Binder design against a BON domain-containing protein

The target was a BON domain-containing protein with this sequence: MKRGILGTFLMAAALVATAGASSKDIPTAPRTDADLAKAVRHEILMYPHYTLWDDVSFQVQNGSVELLGDVSQPYKKSDLQKIVQHVPGVTAVTNELKVLPLSPFDDQLRVRVARAIYSDPTLSRYSMGAIPQIHIIVDNGHVTLTGAVNTAMEKQIAGMRASGAGRAFGPIVNNLTVDNPPHKKS

The starting design was a 67-residue minibinder: MSSERTRLIVVFDAHGEVLDAVLAEIDDLPKVVAELEDEYRETYGENFLILVHLPDAPDYPNVRVYR

The predicted pose of the binder on its target:
């Protein structure tokens, strides 16, 4: 079980050949899809407006990139397409990013949930990097947590803190992955 | 400034835009956070977020040093 399980076709392609430069950065030896995925992932993570309110994934196949997931603002969808199109070796981009509703209620809910999660002493360290590791996706009052934490206990605490913030239109969907899962008993 | 005991406290609006960035010593964090909470609650109500980053987080414009 790996981070980003089914969307990690890119993670499972650890058979990356060193493909040199493409247009000018990589020689005519084509980048493998795995090399391309690493480059695309890097550019997405370096996007200055990629925040804890966004959850972007992608799939790479034969130089074509499909963008998937949710962004909190319309301009992020167009920006990410441009960023990915300019990655050397990308031949096509299909942009399936969903723009989350522009809603004052959802904006308030995002902040409430973030305050609840990141004020917890066990979880506060996850905010310390450039992009907080726990992402909070709000869609018409429905809250989903994405990203990665180290332990199953931290995943549970994040879900409980998010639920305790209140005002969500249903149970919190906790899609956090756990980097160091406990040993399974069965 | 690059002390292991400094942190960057950042205030965001509900859209993720940076409203303030304060560099402070760890020992001052509770005081700085409380002052920022009071300051931004007046204008923004509950619609702002304070996060604490390592001091070498992404460049923010107008970082101020807490006395």
């Amino acid at each position: 079980m790996k981070r980003g399980i089914l969307g990690t076709f890119l993670m499972a392609a650890a058979l990356v050949a060193t493909a040199g430069a493409s247009s000018k950065d990589i020689p005519t030896a084509p980048r493998t899809d795995a090399d391309l995925a690493k480059a695309v992932r890097h550019e997405i993570l370096m996007y200055p407006h990629y925040t804890l309110w966004d959850d972007v994934s992608f799939q790479v196949q034969n130089g074509s990139v499909e963008l998937l997931g949710d962004v909190s603002q319309p301009y992020k969808k167009s920006d990410l397409q441009k960023i990915v199109q300019h990655v050397p070796g990308v031949t096509a981009v299909t942009n399936e990013l969903k723009v989350l509703p522009l809603s004052p209620f959802d904006d308030q809910l995002r902040v409430r949930v973030a305050r609840a999660i990141y004020s917890d002493p066990t979880l506060s360290r996850y905010s310390m990097g450039a992009i907080p590791q726990i992402h909070i996706i709000v869609d018409n009052g429905h809250v989903t947590l994405t990203g990665a934490v180290n332990t199953a206990m931290e995943k549970q605490i994040a879900g409980m803190r998010a639920s305790g913030a209140g005002r969500a239109f249903g149970p919190i969907v906790n899609n956090l992955t756990v980097d160091n899962p406990p040993h399974k008993k069965s | 400034m690059s002390s292991e005991r400094t942190r960057l406290i950042v205030v965001f609006d509900a859209h993720g835009e940076v409203l303030d960035a304060v560099l402070a010593e760890i020992d001052d964090l509770p005081k700085v956070v409380a002052e920022l909470e009071d300051e931004y609650r007046e204008t923004y109500g509950e619609n702002f977020l304070i996060l604490v980053h390592l001091p070498d987080a992404p460049d923010y414009p107008n970082v101020r040093v807490y006395r």

All structures were predicted, and every binding outcome was computed from their interfaces rather than measured.

Step 1 put tryptophan in place of Glu37 in the starting binder, the first template, and predicted affinity held steady. The glutamate's salt bridge to target Arg115 became packing against the same arginine, while binder Asn47 and Phe48 lost their packing on the target. The new contact may have offset the losses. The substitution was not kept.

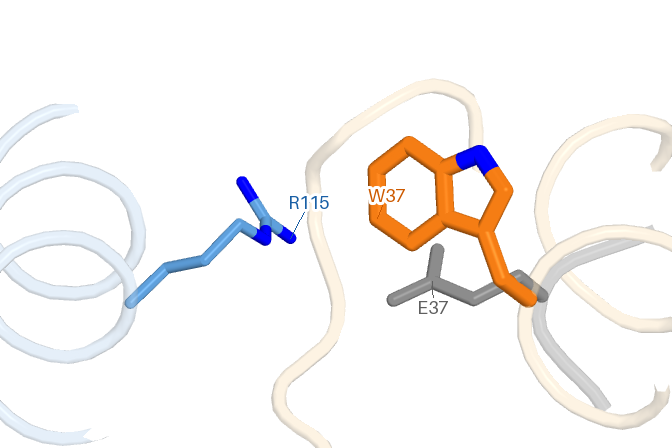
Tryptophan (orange) in place of Glu37 (gray), with target Arg115 (blue). These views use one predicted model apiece and draw its polar contacts as dashes; the description keeps to bonds found in a majority of the models.

Step 2 combined tyrosine in place of His15, phenylalanine in place of His53 and proline in place of Leu54. Predicted affinity fell sharply, and the complex could not be modelled reliably. In the template, His53 had hydrogen-bonded to the backbone of target Ser127 and Gly129, and Leu54 had paired backbone to backbone with target Met128. Phenylalanine lacks a side-chain donor and proline a backbone NH, so either could have disrupted this arrangement. The template stayed as it was.

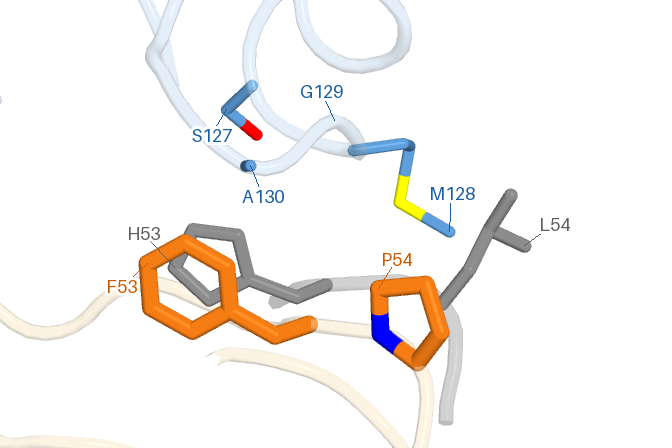
Phenylalanine in place of His53 and proline in place of Leu54, with target Ser127 through Ala130.

With valine in place of Ala24 and glutamate in place of Ile26, step 3 saw predicted affinity fall. Neither position touched the target consistently, before or after. Yet binder Glu46 lost its salt bridge to target Arg112, and binder Arg7 and Asn47 came away from target Met128 and Gln108, respectively. This suggested an indirect effect through the binder's fold. Both substitutions were dropped.

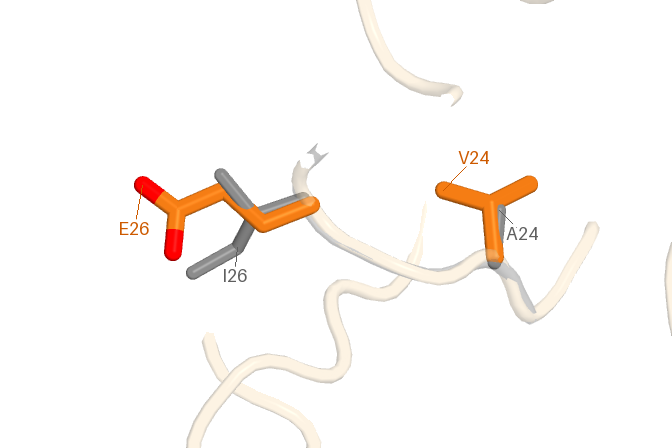
Valine in place of Ala24 and glutamate in place of Ile26, with the old binder laid onto the new pose.

Step 4 introduced arginine in place of Ala14, glutamine in place of Asn47 and aspartate in place of Phe48. A large fall in predicted affinity followed, and the set was discarded. The original residues had rested against target Asp107, Gln108 and Arg115, respectively. Crowding at position 14 or loss of the ring at 48 might have mattered, but the variant's placement was too uncertain to tell.

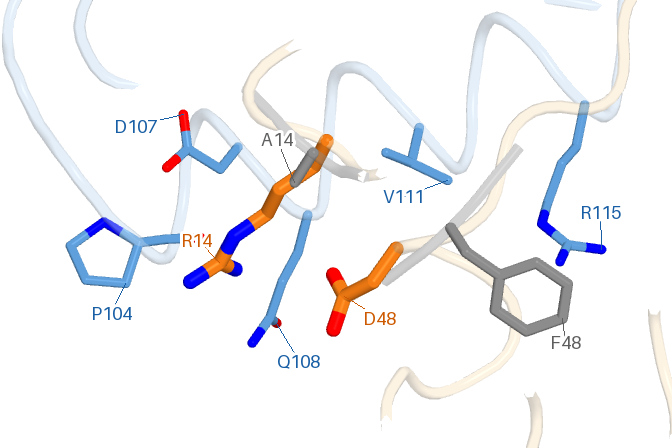
Arginine in place of Ala14 and aspartate in place of Phe48, laid onto the template's pose with target Asp107, Gln108, Val111 and Arg115.

Step 5 tried lysine in place of Arg7, phenylalanine in place of His15 and tryptophan in place of Phe48. Predicted affinity fell. Arg7 had lain against target Met128 and Phe48 against target Arg115, while His15 had only grazed the target. With no dependable pose, the loss could not be traced to any one substitution, and none was kept.

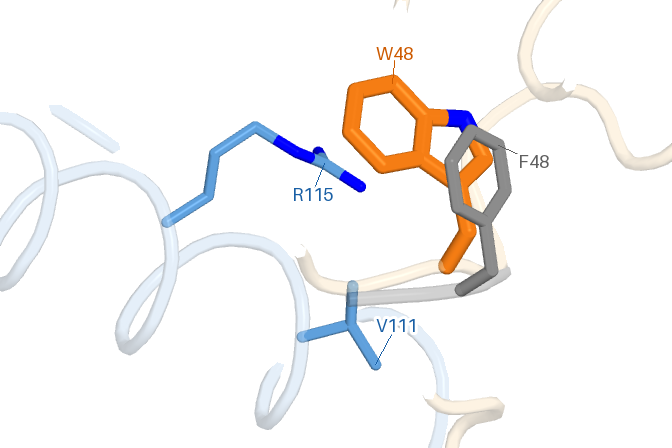
Tryptophan in place of Phe48, with target Val111 and Arg115.

Tryptophan in place of Glu46, alone in step 6, made predicted affinity fall. Glu46 had formed a salt bridge with target Arg112, which a neutral ring cannot reproduce. No reliable complex emerged, so lost charge pairing and added bulk both remained possible explanations. The template retained its glutamate.

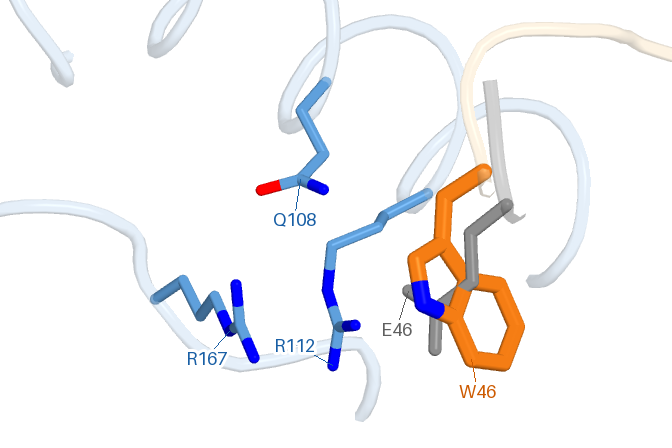
Tryptophan in place of Glu46, with target Gln108, Arg112 and Arg167.

Step 7 put tyrosine in place of Leu54 and left predicted affinity about level. Tyrosine preserved both the packing and the backbone hydrogen bond with target Met128, suggesting room for a larger side chain. Binder Glu46, Asn47 and Val52 lost their target contacts without an evident net cost. Leucine stayed in the template.

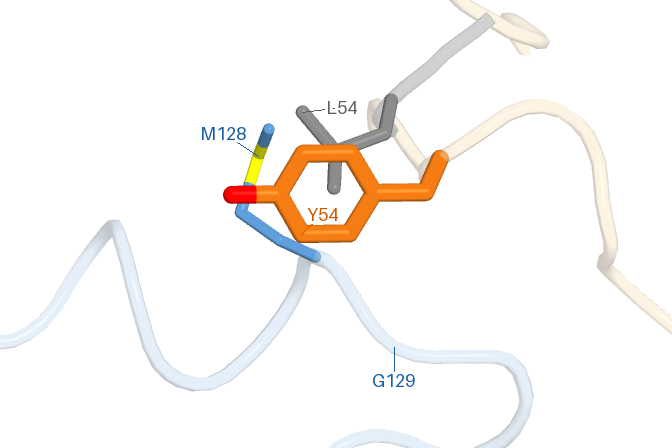
Tyrosine in place of Leu54, with target Met128 and Gly129.

Step 8 combined glutamine in place of His15 with arginine in place of Pro58, and predicted affinity rose. Where histidine had only brushed the surface, Gln15 hydrogen-bonded to target Asp107. Pro58 had sat against target Ala130, whereas the longer arginine donated a hydrogen bond to the backbone of target Tyr50. The pose also shifted: binder Glu17 gained a hydrogen bond to target Tyr75, and binder Ala57 settled against target Gly129. Binder Phe48 lost its packing on target Arg115, and binder His53 its bond to Gly129. The new polar contacts plausibly helped, though neither substitution could be credited alone. This design became the template.

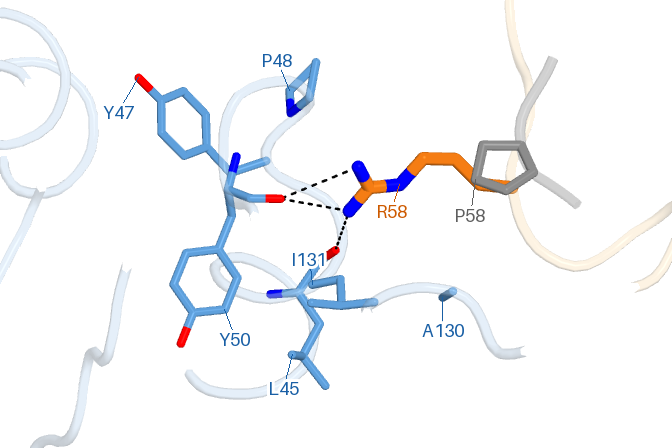
Arginine in place of Pro58, with target Pro48, Tyr50, Ala130 and Ile131.

Step 9 brought aspartate in place of Gln15, glutamine in place of Asn47 and asparagine in place of His53. Predicted affinity fell steeply, with no trustworthy pose to inspect. Aspartate may have been repelled by target Asp107, the former partner of Gln15, and asparagine may have been too short to keep the histidine's bond to the backbone of target Ser127. The template was unchanged.

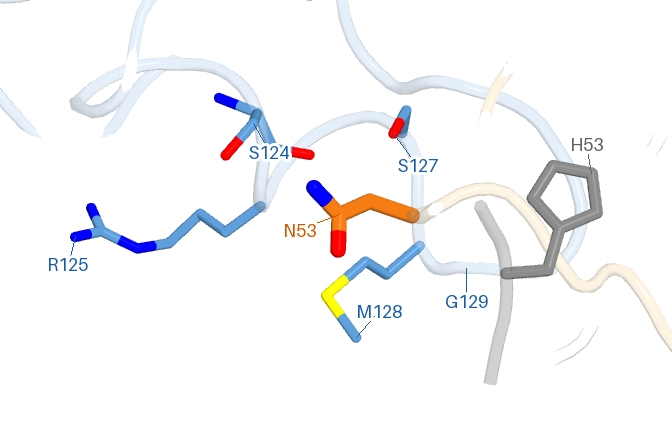
Asparagine in place of His53, laid onto the template's pose with target Ser127, Met128 and Gly129.

When step 10 put lysine in place of His53, predicted affinity rose. The histidine had bonded to the backbone of target Ser127. Lysine kept that bond, also reached the backbone of target Gly129 and Ala130, and lay against target Met128. A flexible chain ending in a charged donor appeared well suited to this run of backbone carbonyls. Lys53 joined the template.

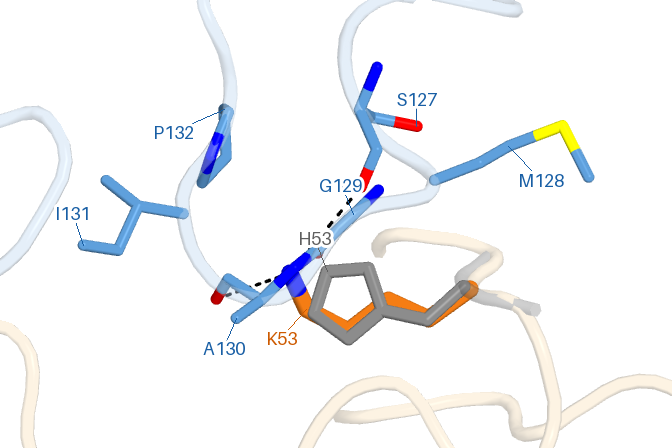
Lysine in place of His53, with target Ser127 through Pro132.

Step 11 paired valine in place of Leu51 with glutamate in place of Arg58, and predicted affinity fell markedly. Leu51 had touched target Tyr118 and Ser127, but the shorter valine reached only the serine. In this template Arg58 had packed against target Pro48 and bonded to its backbone; glutamate lost those contacts, keeping only the packing on target Ala130. Binder Lys53 also lost its bond to Ser127. Either substitution could have been responsible, and both were dropped.

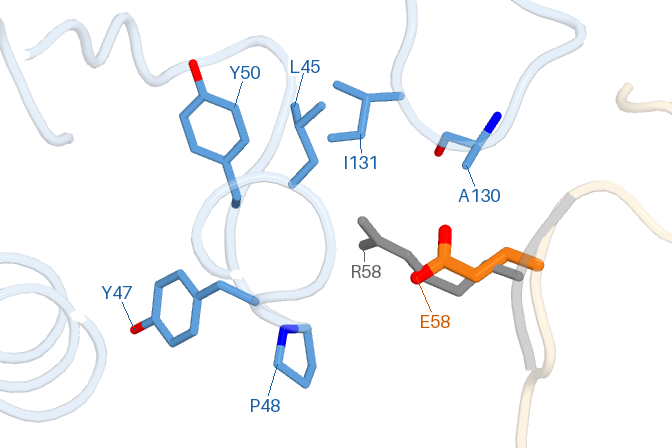
Glutamate in place of Arg58, with target Pro48, Tyr50 and Ala130.

Step 12 introduced lysine in place of Gln15, valine in place of Leu29 and aspartate in place of Pro30. The result was a rise in predicted affinity. At position 15, the hydrogen bond to target Asp107 became a salt bridge, while helix positions 29 and 30 had no consistent target contact in either design. Charge pairing was the most visible explanation, but an effect of the helix substitutions could not be excluded. All three entered the template.

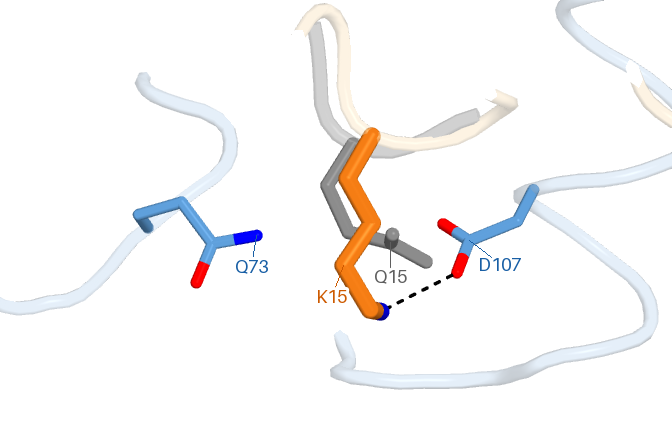
Lysine in place of Gln15, with target Gln73 and Asp107.

Step 13 tested arginine in place of Gly16 with methionine in place of Arg58. Predicted affinity fell sharply. Arg16 packed against target Thr51, where glycine had merely skimmed target Trp53, but Met58 lost the arginine's contact with target Ala130 and found no steady replacement. Binder Ala14 and Asn47 also parted from target Asp107 and Gln108. Removing the flexible glycine may have reshaped its loop, compounding the loss at 58. Neither substitution was retained.

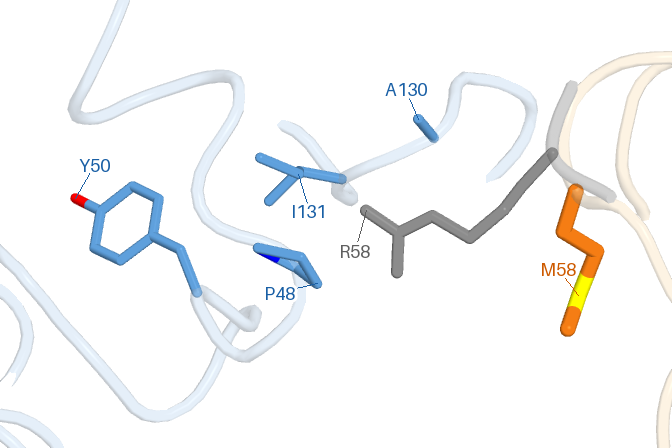
Methionine in place of Arg58, with target Pro48, Tyr50, Ala130 and Ile131.

In step 14, glutamate in place of Arg7, asparagine in place of Glu37 and glycine in place of Ala57 produced a large fall in predicted affinity. The set removed side chains that had packed against target Met128 and Gly129, along with the charge paired with target Arg115. The variant could not be placed with confidence, leaving each substitution's share unknown, and it was set aside.

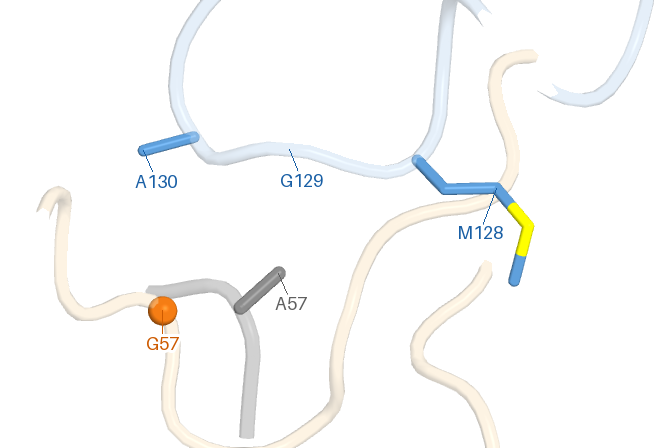
Glycine in place of Ala57, with target Met128, Gly129 and Ala130.

Step 15 put phenylalanine in place of Lys53, and predicted affinity fell. The ring lay against target Met128 and Pro132 but could not make the lysine's hydrogen bonds to the backbone of target Ser127 and Gly129. Nonpolar packing apparently did not compensate for them, and lysine stayed.

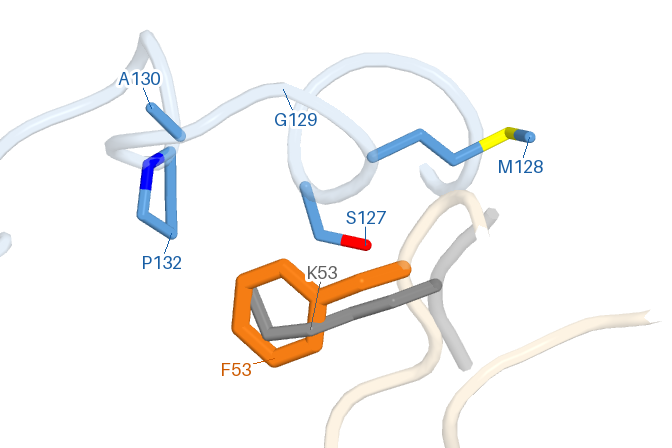
Phenylalanine in place of Lys53, with target Ser127, Met128, Gly129 and Pro132.

Glutamate in place of Phe48 and glutamine in place of Val52 made up step 16. Predicted affinity fell far below the template's, and no dependable pose was found. The original residues had used their backbones to bond to target Arg115 and Ser127, respectively, with Phe48 also packing against the arginine. Their hydrophobic side chains may have held this stretch of the binder in position. The pair was rejected.

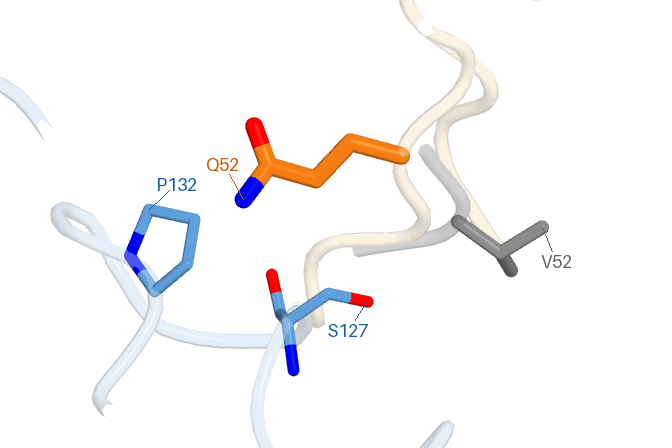
Glutamine in place of Val52, laid onto the template's pose with target Ser127 and Pro132.

Step 17 tried methionine in place of Leu54, with little change in predicted affinity. Like tyrosine earlier, methionine maintained the packing and backbone pairing with target Met128, consistent with a contact that depended little on the exact side chain. The template kept leucine.

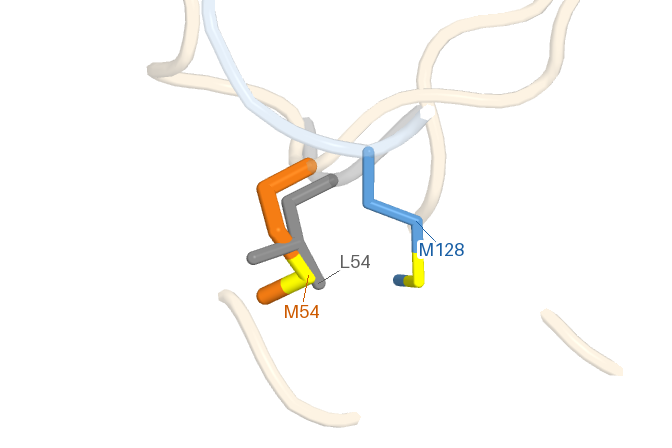
Methionine in place of Leu54, with target Met128.

With tyrosine in place of Lys53 in step 18, predicted affinity fell. Tyrosine only skirted target Ser127 through Ala130, losing the lysine's hydrogen bonds, and binder Val52 lost its bond to Ser127. New hydrogen bonds from the backbone of binder Glu46 to target Arg115, and from binder Arg58 to the backbone of target Tyr50 and Ala130, did not make up the difference. The rigid ring probably could not place its hydroxyl where lysine had placed its amine. Lysine was retained.

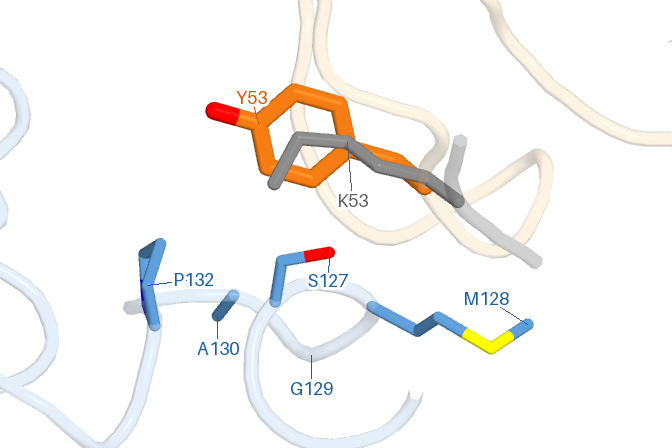
Tyrosine in place of Lys53, with target Ser127 through Ala130 and Pro132.

The best design was the template from step 12, carrying Lys15, Val29, Asp30, Lys53 and Arg58, and its predicted affinity had risen far above that of the start. Its interface was modelled with confidence, and its sequence was: MSSERTRLIVVFDAKGEVLDAVLAEIDDVDKVVAELEDEYRETYGENFLILVKLPDARDYPNVRVYR

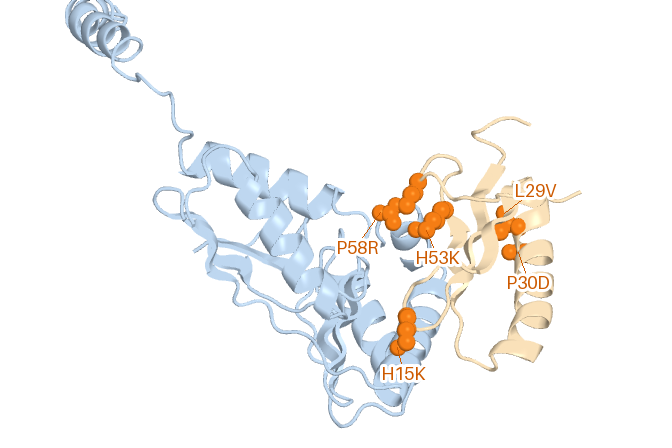
The final complex, with the target in pale blue, the binder in pale orange and the side chains that differ from the start as orange spheres.

Overall, the predictions favored a binder that offered hydrogen bonds to the target backbone from Ser127 to Ala130. The clearest case was binder position 53, where lysine outperformed histidine, phenylalanine and tyrosine in single substitutions. Beside it, Val52 and Leu54 supplied backbone bonds, and position 54 tolerated tyrosine or methionine. Hydrophobic packing came from binder Phe48 against target Arg115, binder Leu49 against target Trp53, Ala114 and Arg115, and binder Leu51 against target Tyr118, although Leu49 was never varied.

Around that core, the predictions favored complementary charges: lysine at 15 facing target Asp107 and glutamate at 46 facing target Arg112. Position 37 accepted either glutamate or tryptophan against target Arg115. Arginine was preferred at 58, near target Ala130, though its contacts varied between models and its evidence, like that for Lys15, came from combined substitutions. The predictions argued directly against phenylalanine or tyrosine at 53 and tryptophan at 46. Less certainly, because these changes were never isolated, they argued against acidic residues at 15, 48 or 58, a shorter side chain at 51, a polar one at 52 and proline at 54.